# Fitting a nanobody to an SCP2 domain

The surface we are looking at is a compact patch where two helical stretches lie beside a loop and a strand, offering nonpolar side chains, charged ones and exposed backbone. It belongs to an SCP2 domain-containing protein from bacterium ADurb.Bin236.

Here is the target: MPVFKDTEDMYATLVPFFNKLKDHPDIGPKIMASGLVIQFRYTDPDAVITIDCPKEVIIQGEIEGEPTVTMSMKSLTAHKFWLGKVSLMVAITKRDIVAKGPIPAIMKLLPIIKNSYAMYEEYLKEIGKADKITDWN

And here is the starting nanobody: DVQLVESGGGLVQPGGSLRLSCAASESTFSRNSMAWYRQGPGEQRELVAVIFISGGTYYADSVKGRFTISRDNAKNMVYLLMSNLRPEDTAVYYCNRLGGGPWGQGTQVTVSS

In silico complex, binder last:
């Protein structure tokens, strides 16, 4: 079974997880203080999620303004990344992730993001997707 | 048109305190997280502190525990209370919305014995 059945399943999984990061008392402020507008453009299934750090919101779908950084990848790559199974630098080099914008600014967030991998794993257990931790089909 | 006015800087001895103020236009201030930045001689501008729309705060490690950011929404004002100042805090301090935009002139803080 695929990790994400369709676009709705992708939003239902990732948007609440991104909100958990935003609301985390230690991780959230560090991410939001970047001041970036980070747009993730996913495929297979298609989805667009934007982290608007200055506004402290997670936006589902297209936005009116321009993001600071755009990251494009397959949905499975996103899943593997949050499980800590994908190196961002390796994925960009291999074109598994296509990044536009100030990549050094994103790289500064990596130490903070590493602290969230366990959060994603626990979150998957909470929502009944524990089998997707190791079974990526 | 300048839409950000920083003030309150000056010369202070190490260990001293200063309170910086920032008057912002309503368009810059309203519904935006606000921040203080600083730029030392020959350095790039760096983030110092944020006060989020939610009321939460963030501080750079170098100033944590010594600086306090606050805002007055009725007056469109942002403040930075700086305590236990050190020579390395010497910089021009700028306020802006988080994420940046047109900059004001800043206010000079000099910490010197």
């Amino acid at each position: 079974m695929p990790v994400f059945k369709d676009t709705e399943d992708m939003y239902a999984t990732l948007v609440p997880f991104f909100n958990k990061l935003k609301d985390h008392p230690d991780i959230g402020p560090k991410i939001m203080a970047s001041g970036l507008v980070i747009q993730f453009r996913y495929t297979d299934p298609d989805a667009v999620i934007t982290i608007d750090c200055p506004k402290e919101v997670i936006i589902q779908g297209e936005i009116e303004g321009e993001p600071t950084v755009t990251m494009s990848m397959k949905s499975l790559t996103a899943h593997k990344f949050w499980l800590g199974k994908v190196s961002l630098m390796v994925a960009i080099t291999k074109r598994d992730i296509v990044a536009k914008g100030p990549i050094p600014a994103i790289m500064k967030l990596l130490p903070i993001i590493k602290n969230s991998y366990a959060m994603y794993e626990e979150y998957l257990k909470e929502i009944g997707k524990a089998d997707k931790i190791t079974d990526w089909n | 048109d300048v839409q950000l006015v920083e003030s309150g800087g000056g010369l202070v001895q190490p260990g001293g305190s200063l309170r910086l103020s920032c008057a912002a236009s309503e368009s810059t201030f309203s519904r935006n997280s606000m921040a203080w930045y600083r730029q030392g001689p020959g350095e790039q501008r760096e983030l110092v502190a944020v006060i989020f729309i939610s009321g939460g705060t963030y501080y750079a490690d170098s100033v944590k525990g010594r600086f306090t950011i606050s805002r007055d929404n009725a007056k469109n004002m942002v403040y930075l209370l700086m305590s236990n100042l050190r020579p390395e805090d010497t910089a021009v301090y700028y306020c802006n919305r988080l994420g940046g935009g047109p900059w004001g002139q800043g206010t000079q803080v000099t910490v010197s014995s």

Every structure and outcome that follows reflects a computed view of the interface, with nothing measured at the bench. Numbering runs sequentially along each chain, without an antibody scheme.

At the outset, the binder's CDR1 hydrogen-bonded to target P54 and K55. Its CDR2 reached from the helix carrying target A33 across to E56, and its CDR3 lay near target G35. Each design was compared with the best so far, the parent sequence.

## 1. R to W at position 31

Changing R to W at position 31, in CDR1, was strongly disfavored by the calculation. The arginine had hydrogen-bonded to target K55 through its backbone. With tryptophan, no reliable binding arrangement emerged, perhaps because the broad ring was hard to accommodate.

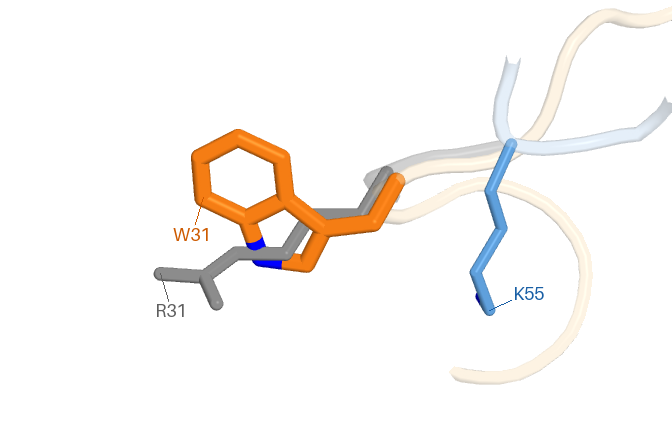
R to W at position 31 beside target K55, with the old side chain gray, the new one orange and target residues blue. Only one of the repeated predictions is pictured each time, with dashes for its possible hydrogen bonds; the discussion ignores those that don't recur across predictions.

## 2. Y to P at position 58

In CDR2, Y to P at position 58 ranked far lower. The tyrosine had rested against target P29, K30 and A33, and the mutant could not be placed with confidence. Proline both removes the aromatic face and constrains the backbone, so either could have mattered.

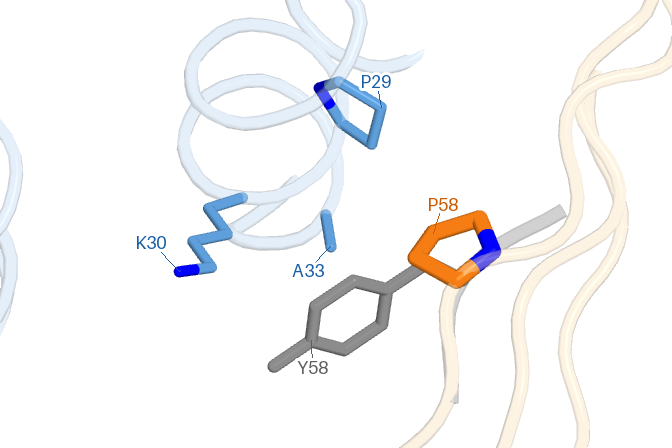
Y to P at position 58, overlaid on the parent pose with target P29, K30 and A33.

## 3. Y to W at position 58

Y to W at position 58 was predicted to diminish binding sharply. The side chain stayed aromatic, yet tyrosine's fit against the target helix gave way to an uncertain complex. Ring size and shape apparently mattered too.

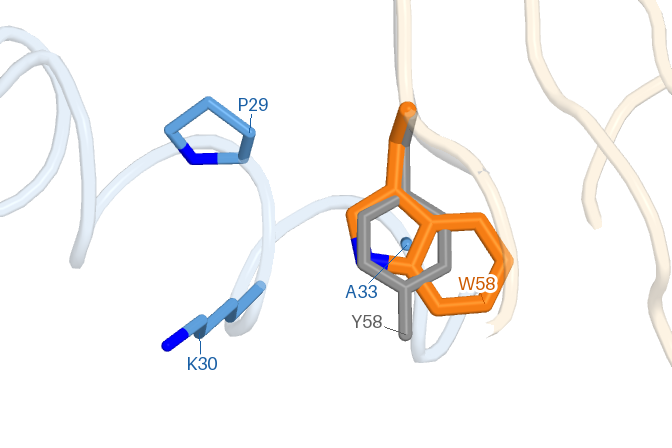
Y to W at position 58, overlaid on the parent pose with target P29, K30 and A33.

## 4. S to V at position 54

With S to V at position 54, the nanobody was expected to be a much weaker binder. This CDR2 serine had hydrogen-bonded to target E56 through both backbone and side chain. Valine has no hydroxyl to offer a carboxylate, which may explain why its docking was unresolved.

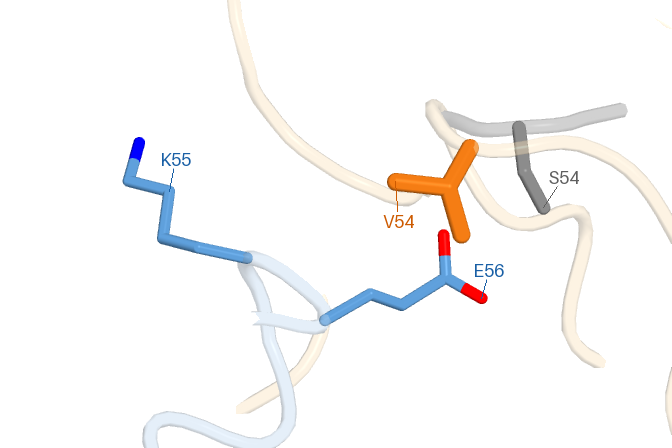
S to V at position 54, overlaid on the parent pose with target K55 and E56.

## 5. R to Y at position 31

R to Y at position 31 ranked lower than the parent sequence. The backbone hydrogen bond to target K55 disappeared, and tyrosine only grazed that lysine. As with tryptophan, an aromatic ring seemed to suit this spot poorly.

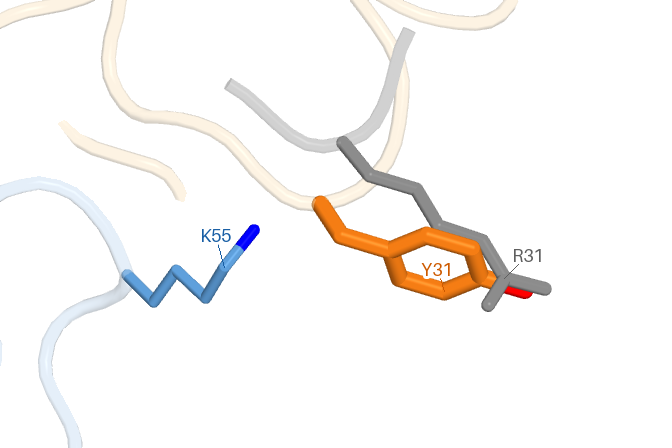
R to Y at position 31 beside target K55.

## 6. R to G at position 31

R to G at position 31 was predicted to boost binding. Glycine kept the backbone hydrogen bond to target K55, although binder F52 lost contact with target P29. Removing a positive charge near the lysine, or freeing the loop backbone, may have helped. This design became the parent sequence.

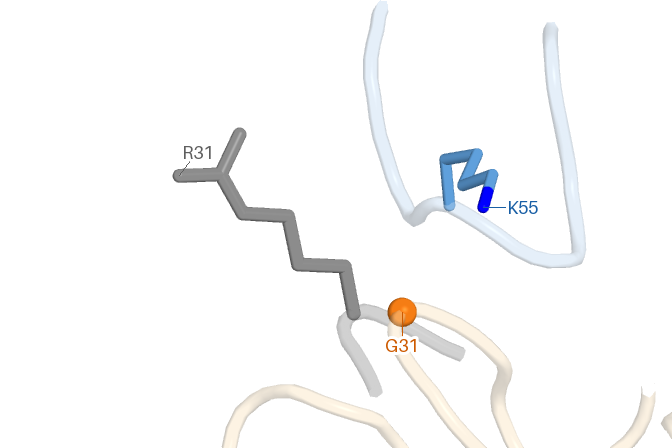
R to G at position 31 beside target K55.

## 7. F to Y at position 52

F to Y at position 52, in CDR2, was computed to be highly unfavorable. Phenylalanine had nestled against target M32, A33 and E56, whereas tyrosine yielded no dependable complex. The only addition was a hydroxyl, which may have lacked room or a hydrogen-bonding partner.

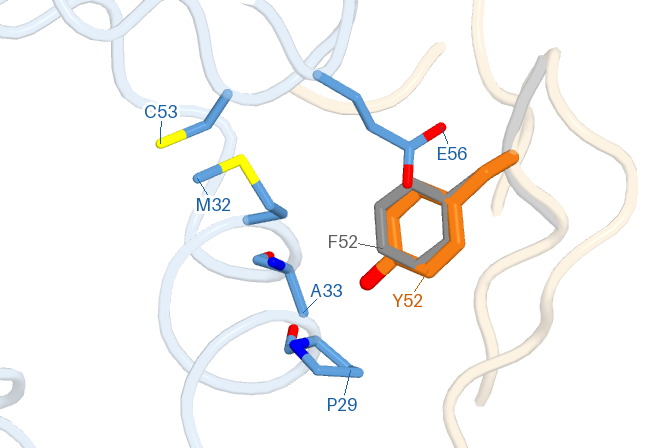
F to Y at position 52, overlaid on the parent pose with target P29, M32, A33, C53 and E56.

## 8. L to N at position 98

The calculation favored L to N at position 98, in CDR3. Leucine had made nonpolar contact with target A33, G35 and P54. Asparagine instead hydrogen-bonded to the backbone of target M32, plausibly because its amide could satisfy a carbonyl exposed near the helix end.

The rest of the interface adjusted. Binder S33 gained a backbone-to-backbone hydrogen bond with target P54, the backbone of binder I53 bonded to target E56, and binder F52 regained target P29. In exchange, the hydrogen bonds from binder G31 to target K55 and from the binder's S54 side chain to target E56 were lost, as was binder Y58's contact with target P29. N98 joined G31 in the parent sequence.

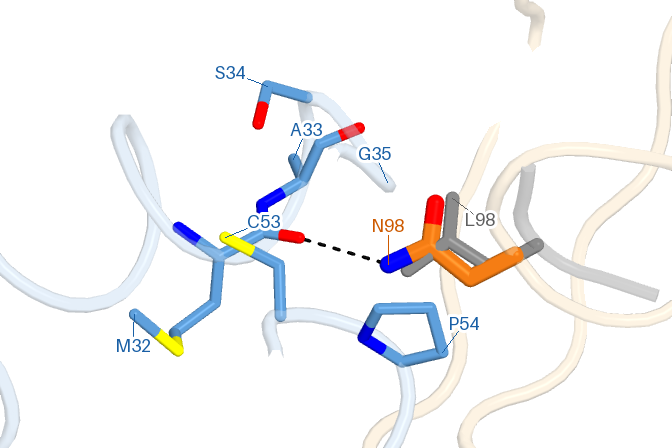
L to N at position 98 among target M32, A33, G35 and P54.

## 9. G to F at position 99

Next door, G to F at position 99 ranked far lower. Glycine had only brushed target G35, while phenylalanine lay against target G35, L36, T68 and P102, and binder S33 added packing with target P54. However, binder N32 and N98 lost their hydrogen bonds to target K55 and M32, respectively. The extra contact apparently could not repay that loss.

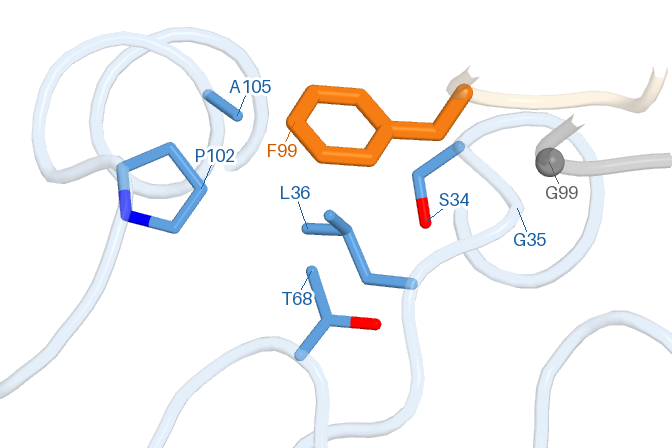
G to F at position 99 among target G35, L36, T68 and P102.

## 10. N to V at position 98

N to V at position 98 was predicted to diminish binding greatly. Valine touched target P54, but its side chain could not hydrogen-bond to the backbone of target M32, the likely cost. At target E56, binder S54 gained a backbone hydrogen bond while binder I53 lost its packing.

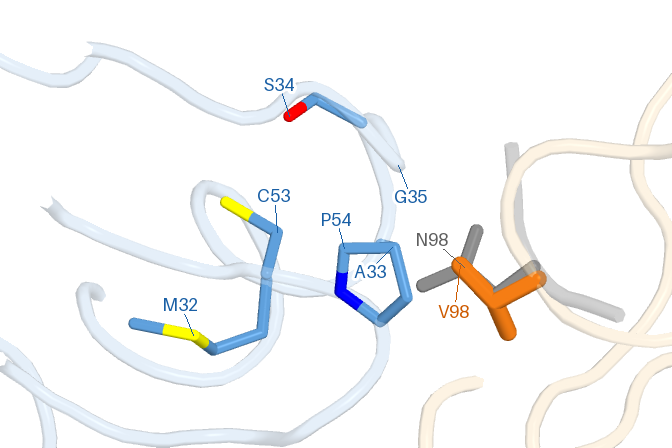
N to V at position 98 near target M32 and P54.

## 11. N to Q at position 98

N to Q at position 98 was heavily disfavored by the calculation. One methylene longer, glutamine bonded to the target backbone at A33 instead of M32 and leaned on target P54. Binder G31 and S54 recovered their hydrogen bonds, but binder S33 lost its backbone pairing with target P54, and binder I53 its packing on target E56. The amide's reach seemed critical.

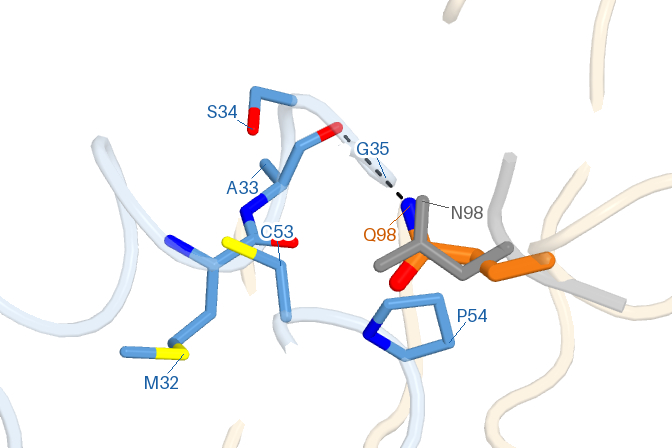
N to Q at position 98 near target M32, A33 and P54.

## 12. S to R at position 33

In CDR1, S to R at position 33 was expected to give a far weaker binder. Serine had held the backbone of target P54 through its own backbone and hydroxyl. Arginine left the binding mode uncertain, probably being too large for so close an approach.

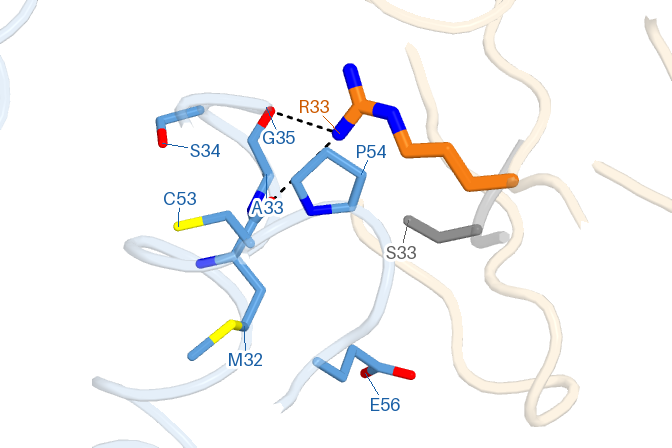
S to R at position 33 near target M32, C53, P54 and E56.

## 13. I to M at position 53

I to M at position 53 was computed to be very unfavorable. This CDR2 isoleucine had lain across target K55 and E56, with a backbone hydrogen bond to the latter. Methionine produced no convincing placement, suggesting that a flexible chain could not replace the branched one.

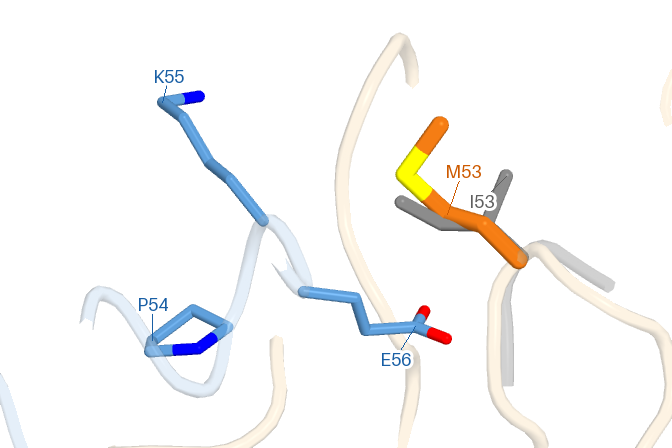
I to M at position 53, overlaid on the parent pose with target P54, K55 and E56.

## 14. N to S at position 98

The design with N to S at position 98 ranked much lower, and its position on the target was in doubt. Serine is polar, but may have been too short to reproduce asparagine's bond to the backbone of target M32.

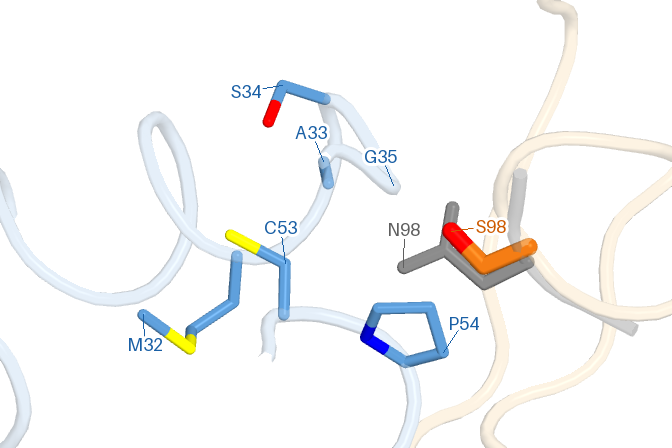
N to S at position 98 near target M32, A33 and P54.

## 15. F to M at position 52

The calculation strongly disfavored F to M at position 52. Phenylalanine had spanned target P29, M32, A33 and E56, and methionine gave no trustworthy arrangement. Taken with the tyrosine result, this suggested a need for a flat, wholly nonpolar ring.

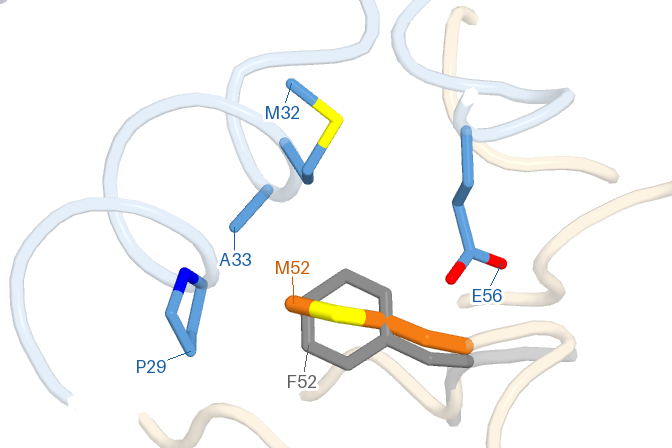
F to M at position 52, overlaid on the parent pose with target P29, M32, A33 and E56.

## 16. V to T at position 50

V to T at position 50, in CDR2, was predicted to diminish binding severely. Valine had sat against target A33; threonine hardly reached it, and the nanobody shifted. Since the two have similar shapes, putting a hydroxyl into a nonpolar contact was the likely problem.

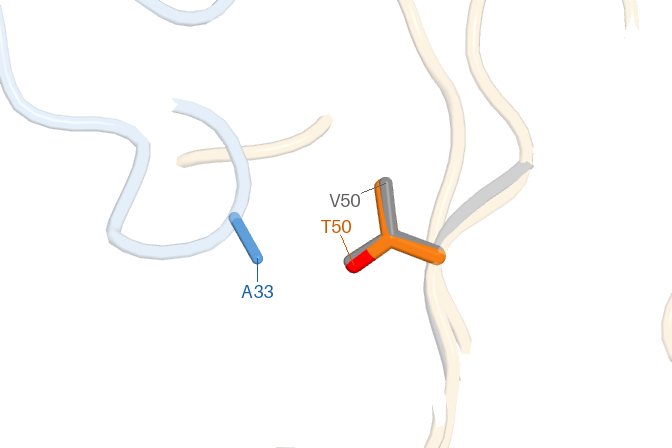
V to T at position 50 beside target A33.

## 17. I to W at position 53

I to W at position 53 ranked far below the parent sequence. The backbone hydrogen bond to target E56 survived, but packing against target K55 and E56 vanished and the binder moved. The ring may have been too bulky for isoleucine's place.

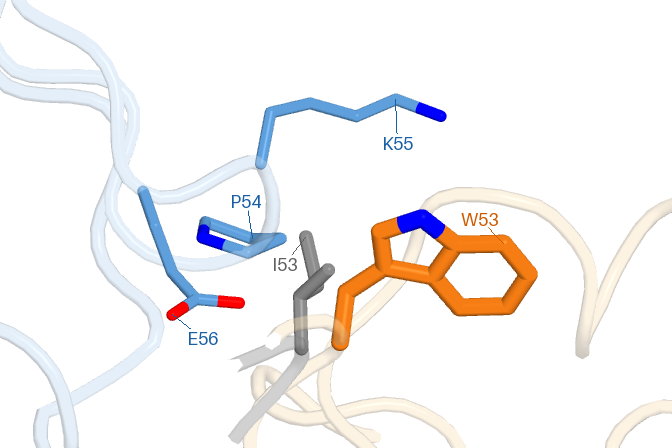
I to W at position 53 beside target P54, K55 and E56.

## 18. N to T at position 98

N to T at position 98 was computed to be strongly unfavorable. Asparagine's bond to target M32 gave way to a complex too uncertain to interpret. As with serine, a short hydroxyl side chain seemed no substitute for the amide.

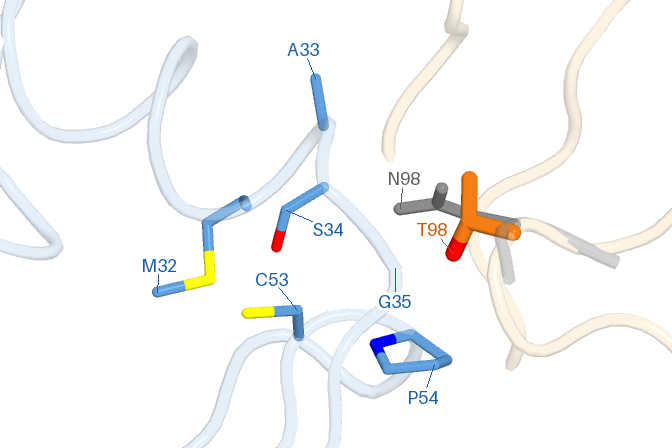
N to T at position 98 near target M32, A33 and P54.

## What this target wants from a binder

The best was design 8, carrying two mutations, R to G at position 31 and L to N at position 98. It ranked far higher than the starting nanobody, with a confidently predicted interface.

Here is its sequence: DVQLVESGGGLVQPGGSLRLSCAASESTFSGNSMAWYRQGPGEQRELVAVIFISGGTYYADSVKGRFTISRDNAKNMVYLLMSNLRPEDTAVYYCNRNGGGPWGQGTQVTVSS

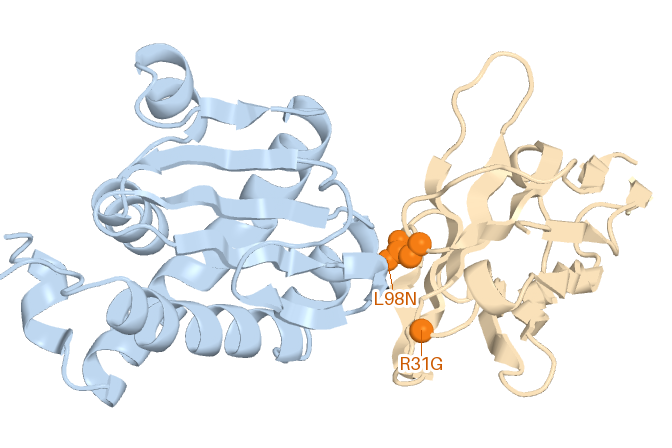
The whole final complex, with the target pale blue, the binder pale orange and side chains that differ from the start as orange spheres.

So what should you take away? Against the target helix around A33, the predictions favored closely fitted packing from the binder: nonpolar valine at 50, an unsubstituted phenyl ring at 52 and tyrosine at 58. Framework L47 also touched there but was never varied. Over target K55 and E56, they favored a branched isoleucine at binder position 53.

For the target's exposed backbone, they favored polar groups of particular reach, with binder S33 meeting target P54 and binder N98 meeting target M32. Binder N32, also never varied, bonded to target K55, and glycine was preferred beside it at 31.

The predictions argued against aromatic rings at binder positions 31, 53 and 99, added hydroxyls at 50 and 52, arginine at 33, valine at 54, and every tested replacement for N98. On this surface, well-placed hydrogen bonds appeared to count for more than added bulk.